# Designing a minibinder for a putative 3-methyladenine DNA glycosylase

A surface that mixes charged side chains, exposed backbone and a few greasy residues poses a chemical problem: a binder must cover the nonpolar parts while replacing the water it strips from the polar ones. The site here, on a putative 3-methyladenine DNA glycosylase from Bacteroidota, was such a surface. All structures and binding outcomes below were computed, and none was measured in an assay.

Target sequence: MSQNVVPHSYFLKENVVALAKELLGKRVVTVIDGERVSGIINETEAYAGVIDKASHAYGNRRTKRTEIMYKQGGHIYVYLCYGIHSLLNIVTNRRDIPHAILIRSIVPDFGLNTMCDRRGILNLKNIANGPGKVAQALGILPQHTGLLLGEKKEHEIIWIEEGISVDDKLIEATPRIGIDYAEEDKHRPWRFVIPASEIHKKIEAHEN

Starting binder sequence: NLEKSIARLQIMQERLAILQQELKDAEKDAKENGAIKDIKDEIIMLKYLIKLSKREIASAFTRFVLTLLGIDPDAQ

The binder had 76 residues and met the target with two helices. Each variant was made from, and compared with, the best design so far, called the reference.

## 1. E56Q

Binder E56, on helix 2, lay against target G111 and L112. It hydrogen-bonded to the backbone of G111, L112 and N113, and to the N113 side chain.

The E56Q change was predicted to hurt binding severely and was discarded. No reliable bound arrangement emerged for Q56. Those target residues lie where a loop enters a helix, a place where backbone NH groups often lack partners. A carboxylate can probably satisfy them better than a neutral amide of similar size.

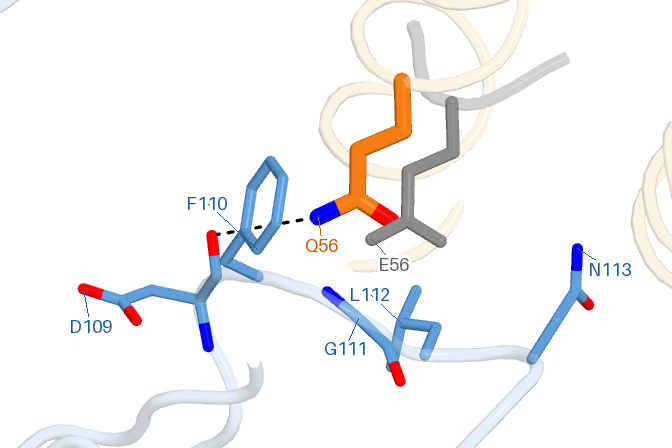
Close-up of E56Q near target G111, L112 and N113, with the old side chain gray, the new one orange and target residues blue. These views use one predicted model apiece and draw its polar contacts as dashes; the discussion ignores those that don't recur across predictions.

## 2. D41Q

Binder D41, on helix 2, rested against target S197.

D41Q gave a likely poorer binder than the reference and was dropped. Q41 only grazed S197, and binder I44 lost contact with target K201. The short aspartate may have fitted this spot better than a longer side chain.

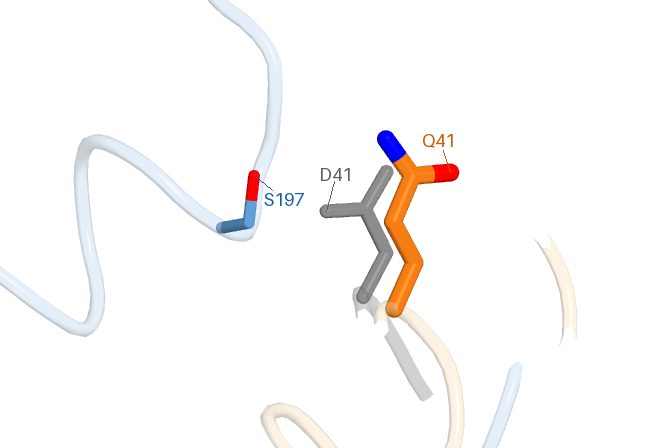
Close-up of D41Q with target S197.

## 3. S5F

Binder S5, on helix 1, hydrogen-bonded to target N113.

Once S5F was in the sequence, predicted affinity was higher, and this variant became the reference. F5 lay against N113, binder K4 gained a salt bridge to target D117, and binder R8 gained a hydrogen bond to the N113 backbone. The ring may have covered more surface and settled the helix so that its basic residues could engage.

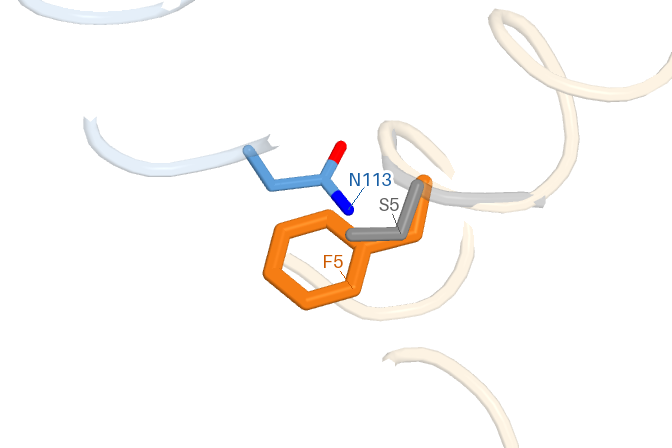
Close-up of S5F with target N113.

## 4. F5D/K47N/L52I

Binder F5 leaned on target N113. On helix 2, K47 brushed target E204, and L52 sat against target D109 and L112.

The combined change was predicted to hurt binding and was not kept. D5 and I52 retained their predecessors' partners, while N47 had none. Binder R8 traded its bond to the N113 backbone for contacts with target I121 and L122. Losing the ring was a plausible cause, but the mutations could not be separated.

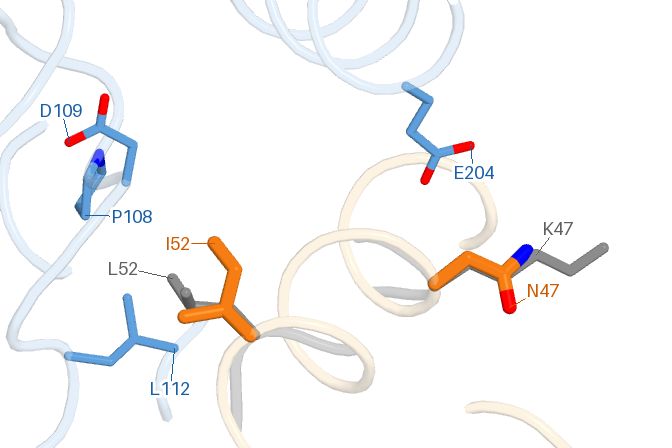
Close-up of L52I and K47N with target D109, L112 and E204.

## 5. E22Q

Binder E22, on helix 1, had no lasting contact with the target.

With E22Q, the binder was likely on par with the reference, which stayed in place. Q22 found no partner either, so the charge apparently mattered little in this arrangement.

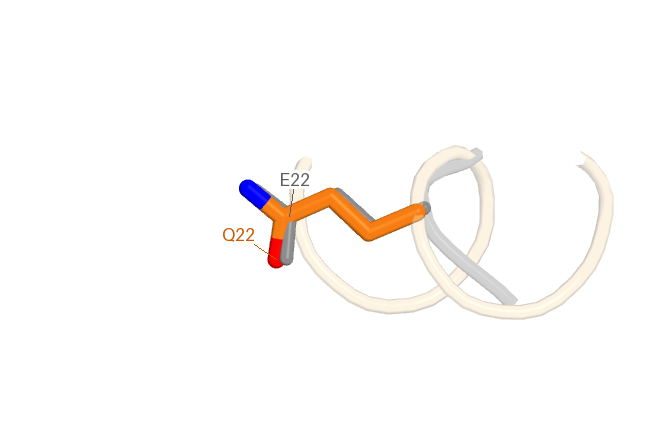
Close-up of E22Q, with no target residue near enough to be drawn.

## 6. M45E/K51R/S53Q

On helix 2, binder M45 lay against target K125 and H200, K51 formed a salt bridge with target E207, and S53 skimmed target L112.

With these mutations, predicted affinity was essentially unchanged, and the reference stood. E45 kept both of methionine's partners, R51 bridged E204 and E207, and Q53 hydrogen-bonded to target N113 while touching L124. Binder R8 again shifted toward I121 and L122. The cost of partly burying a charge at 45 may have offset the new contacts.

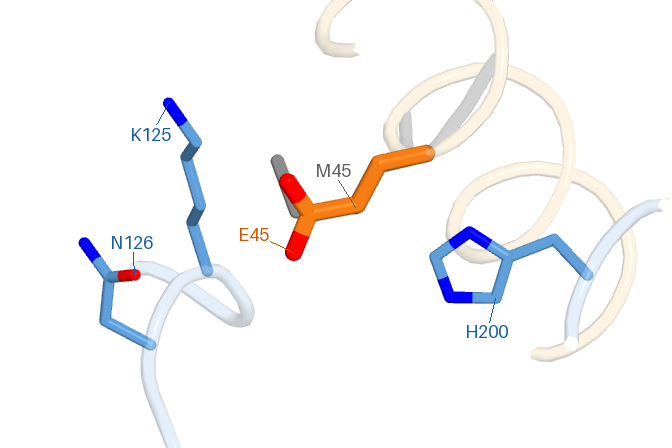
Close-up of M45E with target K125, N126 and H200.

## 7. I36D/K51R/S53Q

Binder I36 sat in a loop, without a regular target partner. K51 paired with target E207, and S53 lightly touched target L112.

This change was predicted to help binding greatly, and all three mutations were carried forward. R51 lay along target E204 and E207 and formed salt bridges with both, as suits a broad guanidinium group. Q53 reached N113 and L124, while D36 made no stable contact.

Helix 1 also changed its grip. Binder M12 and R15 engaged target N113, and E14 met target L122, while the K4 salt bridge, the F5 contact and R8's bond to the N113 backbone disappeared. Variant 6 had shared K51R/S53Q without a gain, so keeping M45, adding D36, or both probably mattered.

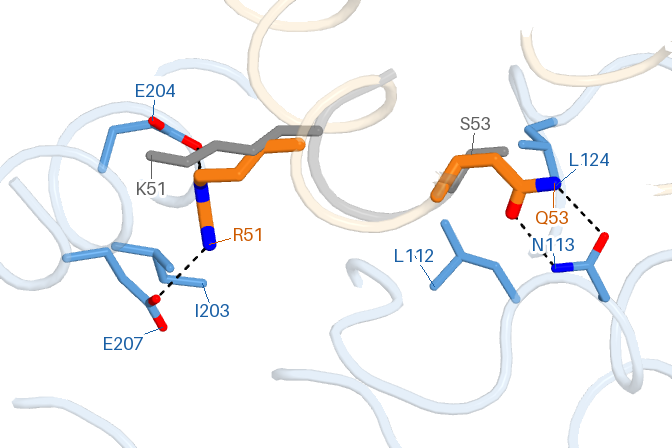
Close-up of K51R and S53Q with target N113, L124, E204 and E207.

## 8. M45V

Binder M45 spanned target K125 and H200.

M45V made a likely poorer binder than the reference and was set aside. V45 touched H200 and S197 but no longer K125. Binder Y48 lost target V107 and E204, and binder R15 lost its bond to the L122 backbone. Since glutamate had also spanned the gap, valine probably lacked the necessary reach.

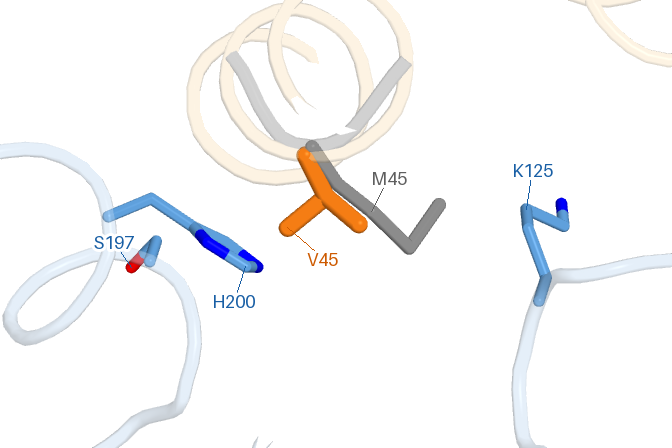
Close-up of M45V with target K125, S197 and H200.

## 9. L2P

Binder L2, at the start of helix 1, made no persistent target contact.

Once L2P was introduced, expected affinity was about the same, and the mutation was not adopted. P2 also stayed clear of the target. Proline is often tolerated in a helix's first turn, which may explain the indifference.

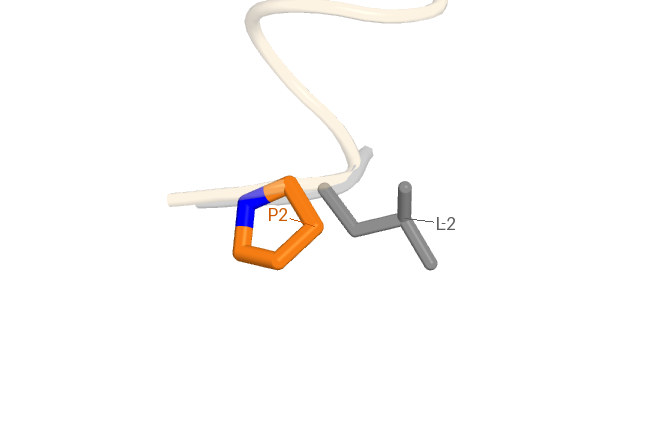
Close-up of L2P, with no target residue close enough to be shown.

## 10. E14D

Binder E14, on helix 1, rested on target L122.

The E14D change was predicted to be neutral for binding, so E14 stayed. The shorter D14 lost the contact, suggesting that it had contributed little.

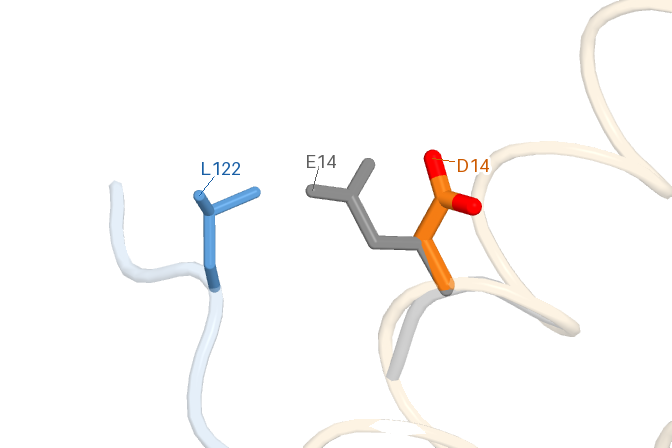
Close-up of E14D with target L122.

## 11. M12Y/R15Y/I18E

On helix 1, binder M12 touched target N113, and I18 touched target L122. R15 hydrogen-bonded to N113 and the backbone of I121 and L122, formed a salt bridge with D117, and lay against L122 and L124.

This trio gave a likely far poorer binder than the reference and was rejected. Y12 still met N113, but E18 hardly reached L122. Y15 lay against target C116, L122 and L124 with none of arginine's polar bonds. Binder R8, E14 and E22 also lost contacts. Dismantling the R15 network was a plausible cause, though it was never tested alone.

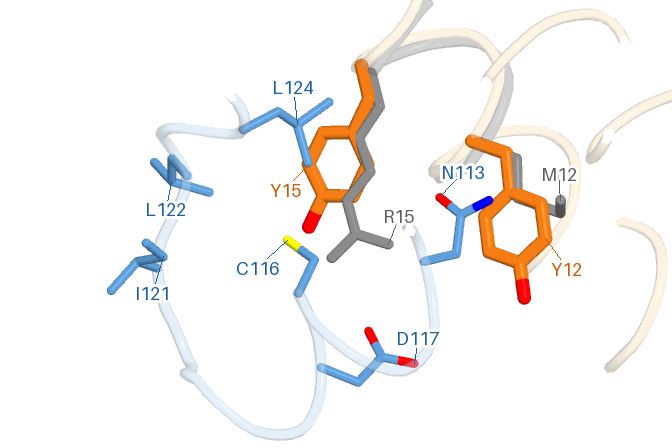
Close-up of R15Y and M12Y with target N113, D117, I121, L122 and L124.

## 12. A30G/I44A/L68A

Binder I44 leaned on target K201, whereas A30 and L68 had no regular target contacts.

With these mutations in place, predicted affinity was much lower, and the reference was retained. None of the new residues held a target contact, and helix 1 reverted toward its earlier grip through K4, F5 and R8. Alanine was apparently too short to reach K201. Glycine in helix 1 and a smaller residue at 68 may also have loosened the binder's fold.

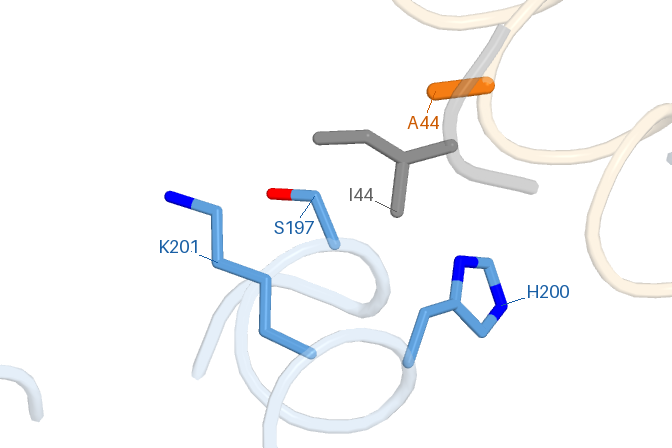
Close-up of I44A with target S197, H200 and K201.

## 13. L19A/I44R/Q53S

Binder L19 lay against target L124, and I44 against K201. Q53 bonded to target N113 and touched L124.

The change was predicted to be neutral for binding and was not taken up. A19 and S53 kept only glancing contacts, while binder L49 gained target L112. R44 lay against H200 and K201 despite the like charge of the latter, perhaps using its aliphatic stem. Q53 thus seemed dispensable, at least in this combination.

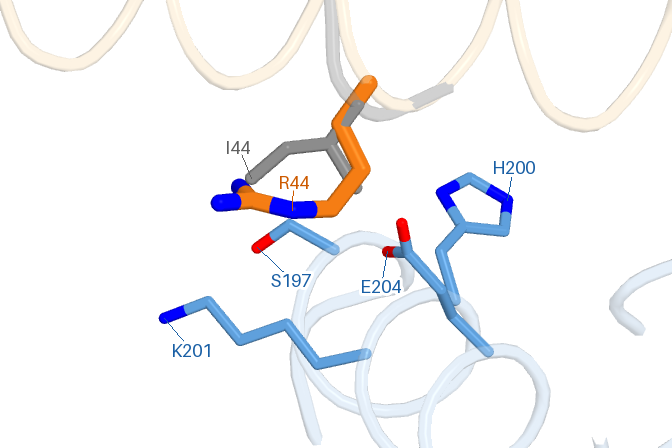
Close-up of I44R with target H200, K201 and E204.

## 14. R8N/I44Y/L49E

Binder R8 formed a salt bridge with target D117, I44 touched target K201, and L49 lay against target K125.

R8N/I44Y/L49E produced a likely much poorer binder than the reference and was discarded. N8 had no partner, and E49 only brushed target L124, K125 and N126. Y44 kept K201 and added a backbone hydrogen bond with H200. The lost salt bridge, the charge at 49 or the bulk at 44 could each have contributed.

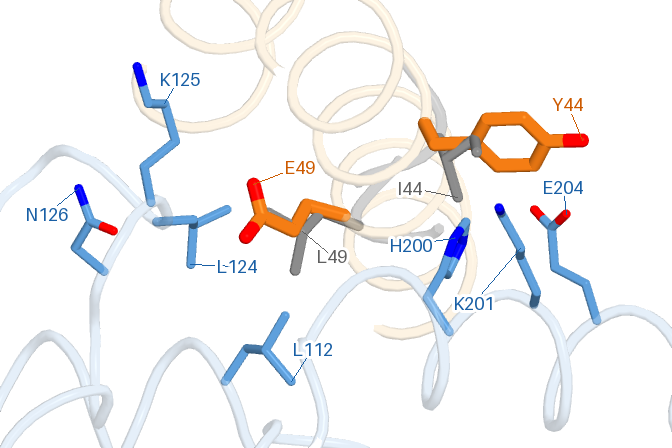
Close-up of I44Y and L49E with target L124, K125, H200 and K201.

## 15. E22S/D41K/Q53L

In this reference, binder E22 hydrogen-bonded to target N123 and formed a salt bridge with K125. D41 hydrogen-bonded to target S197, and Q53 to N113.

Once these mutations were made, modelled affinity was lower, so they were dropped. S22 lost the target, while K41 touched S197 and L53 touched L124, both without hydrogen bonds. Removing polar pairings, and placing lysine near the basic K201, may have been responsible.

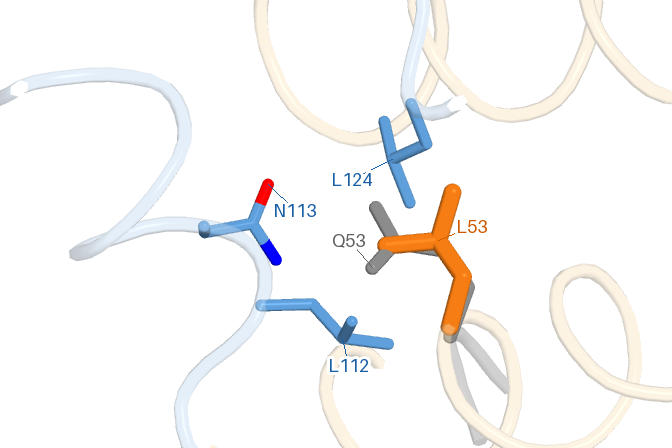
Close-up of Q53L with target L112, N113 and L124.

## 16. L52K

Binder L52 sat against target D109 and L112.

The L52K change was predicted to be neutral for binding, and L52 remained. K52 gave up L112 but bonded to the D109 backbone and formed a salt bridge with target E207. The polar gains probably just balanced the lost nonpolar contact.

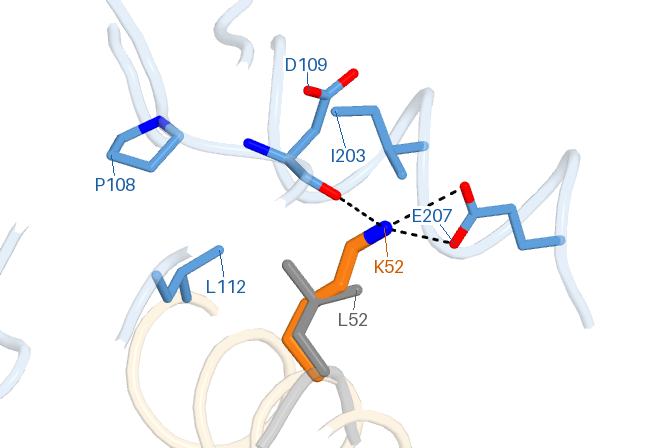
Close-up of L52K with target D109, L112 and E207.

## The final design

The best design was variant 7, carrying S5F/I36D/K51R/S53Q. It was predicted to bind far better than the start, with a confidently modelled interface.

Final binder sequence: NLEKFIARLQIMQERLAILQQELKDAEKDAKENGADKDIKDEIIMLKYLIRLQKREIASAFTRFVLTLLGIDPDAQ

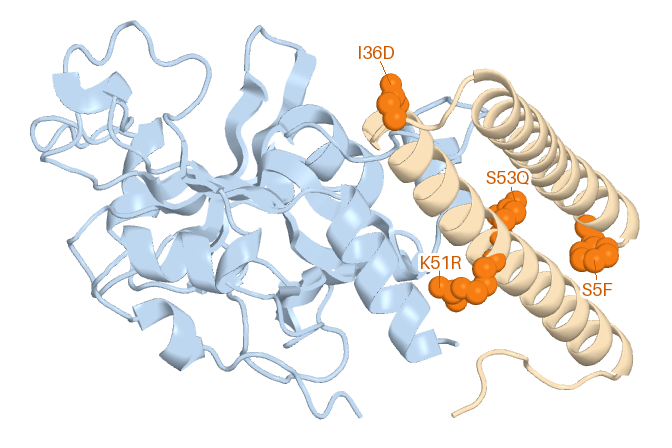
The final complex, with the target pale blue, the binder pale orange and side chains that differ from the start as orange spheres.

## What the target wanted

Single mutations gave the clearest evidence. The predictions favored a carboxylate at binder position 56 against the target G111–N113 backbone, a short aspartate at 41 beside S197, and a long side chain at 45 spanning K125 and H200. Phenylalanine at 5 helped, although its contact later disappeared.

Combined mutations suggested, less firmly, arginines at 8 and 15 for target D117 and its neighborhood, arginine at 51 for E204 and E207, an acid at 22 and leucine at 49 for K125, and enough length at 44 to reach K201. Binder Y48, against target V107, H200 and I203, was central but never varied. Positions 2, 14 and 52 tolerated the single substitutions tried.

The predictions argued against neutralizing E56, shortening M45 or replacing D41 with glutamine and, more tentatively, against removing the helix 1 arginines or trimming residues that might support the fold.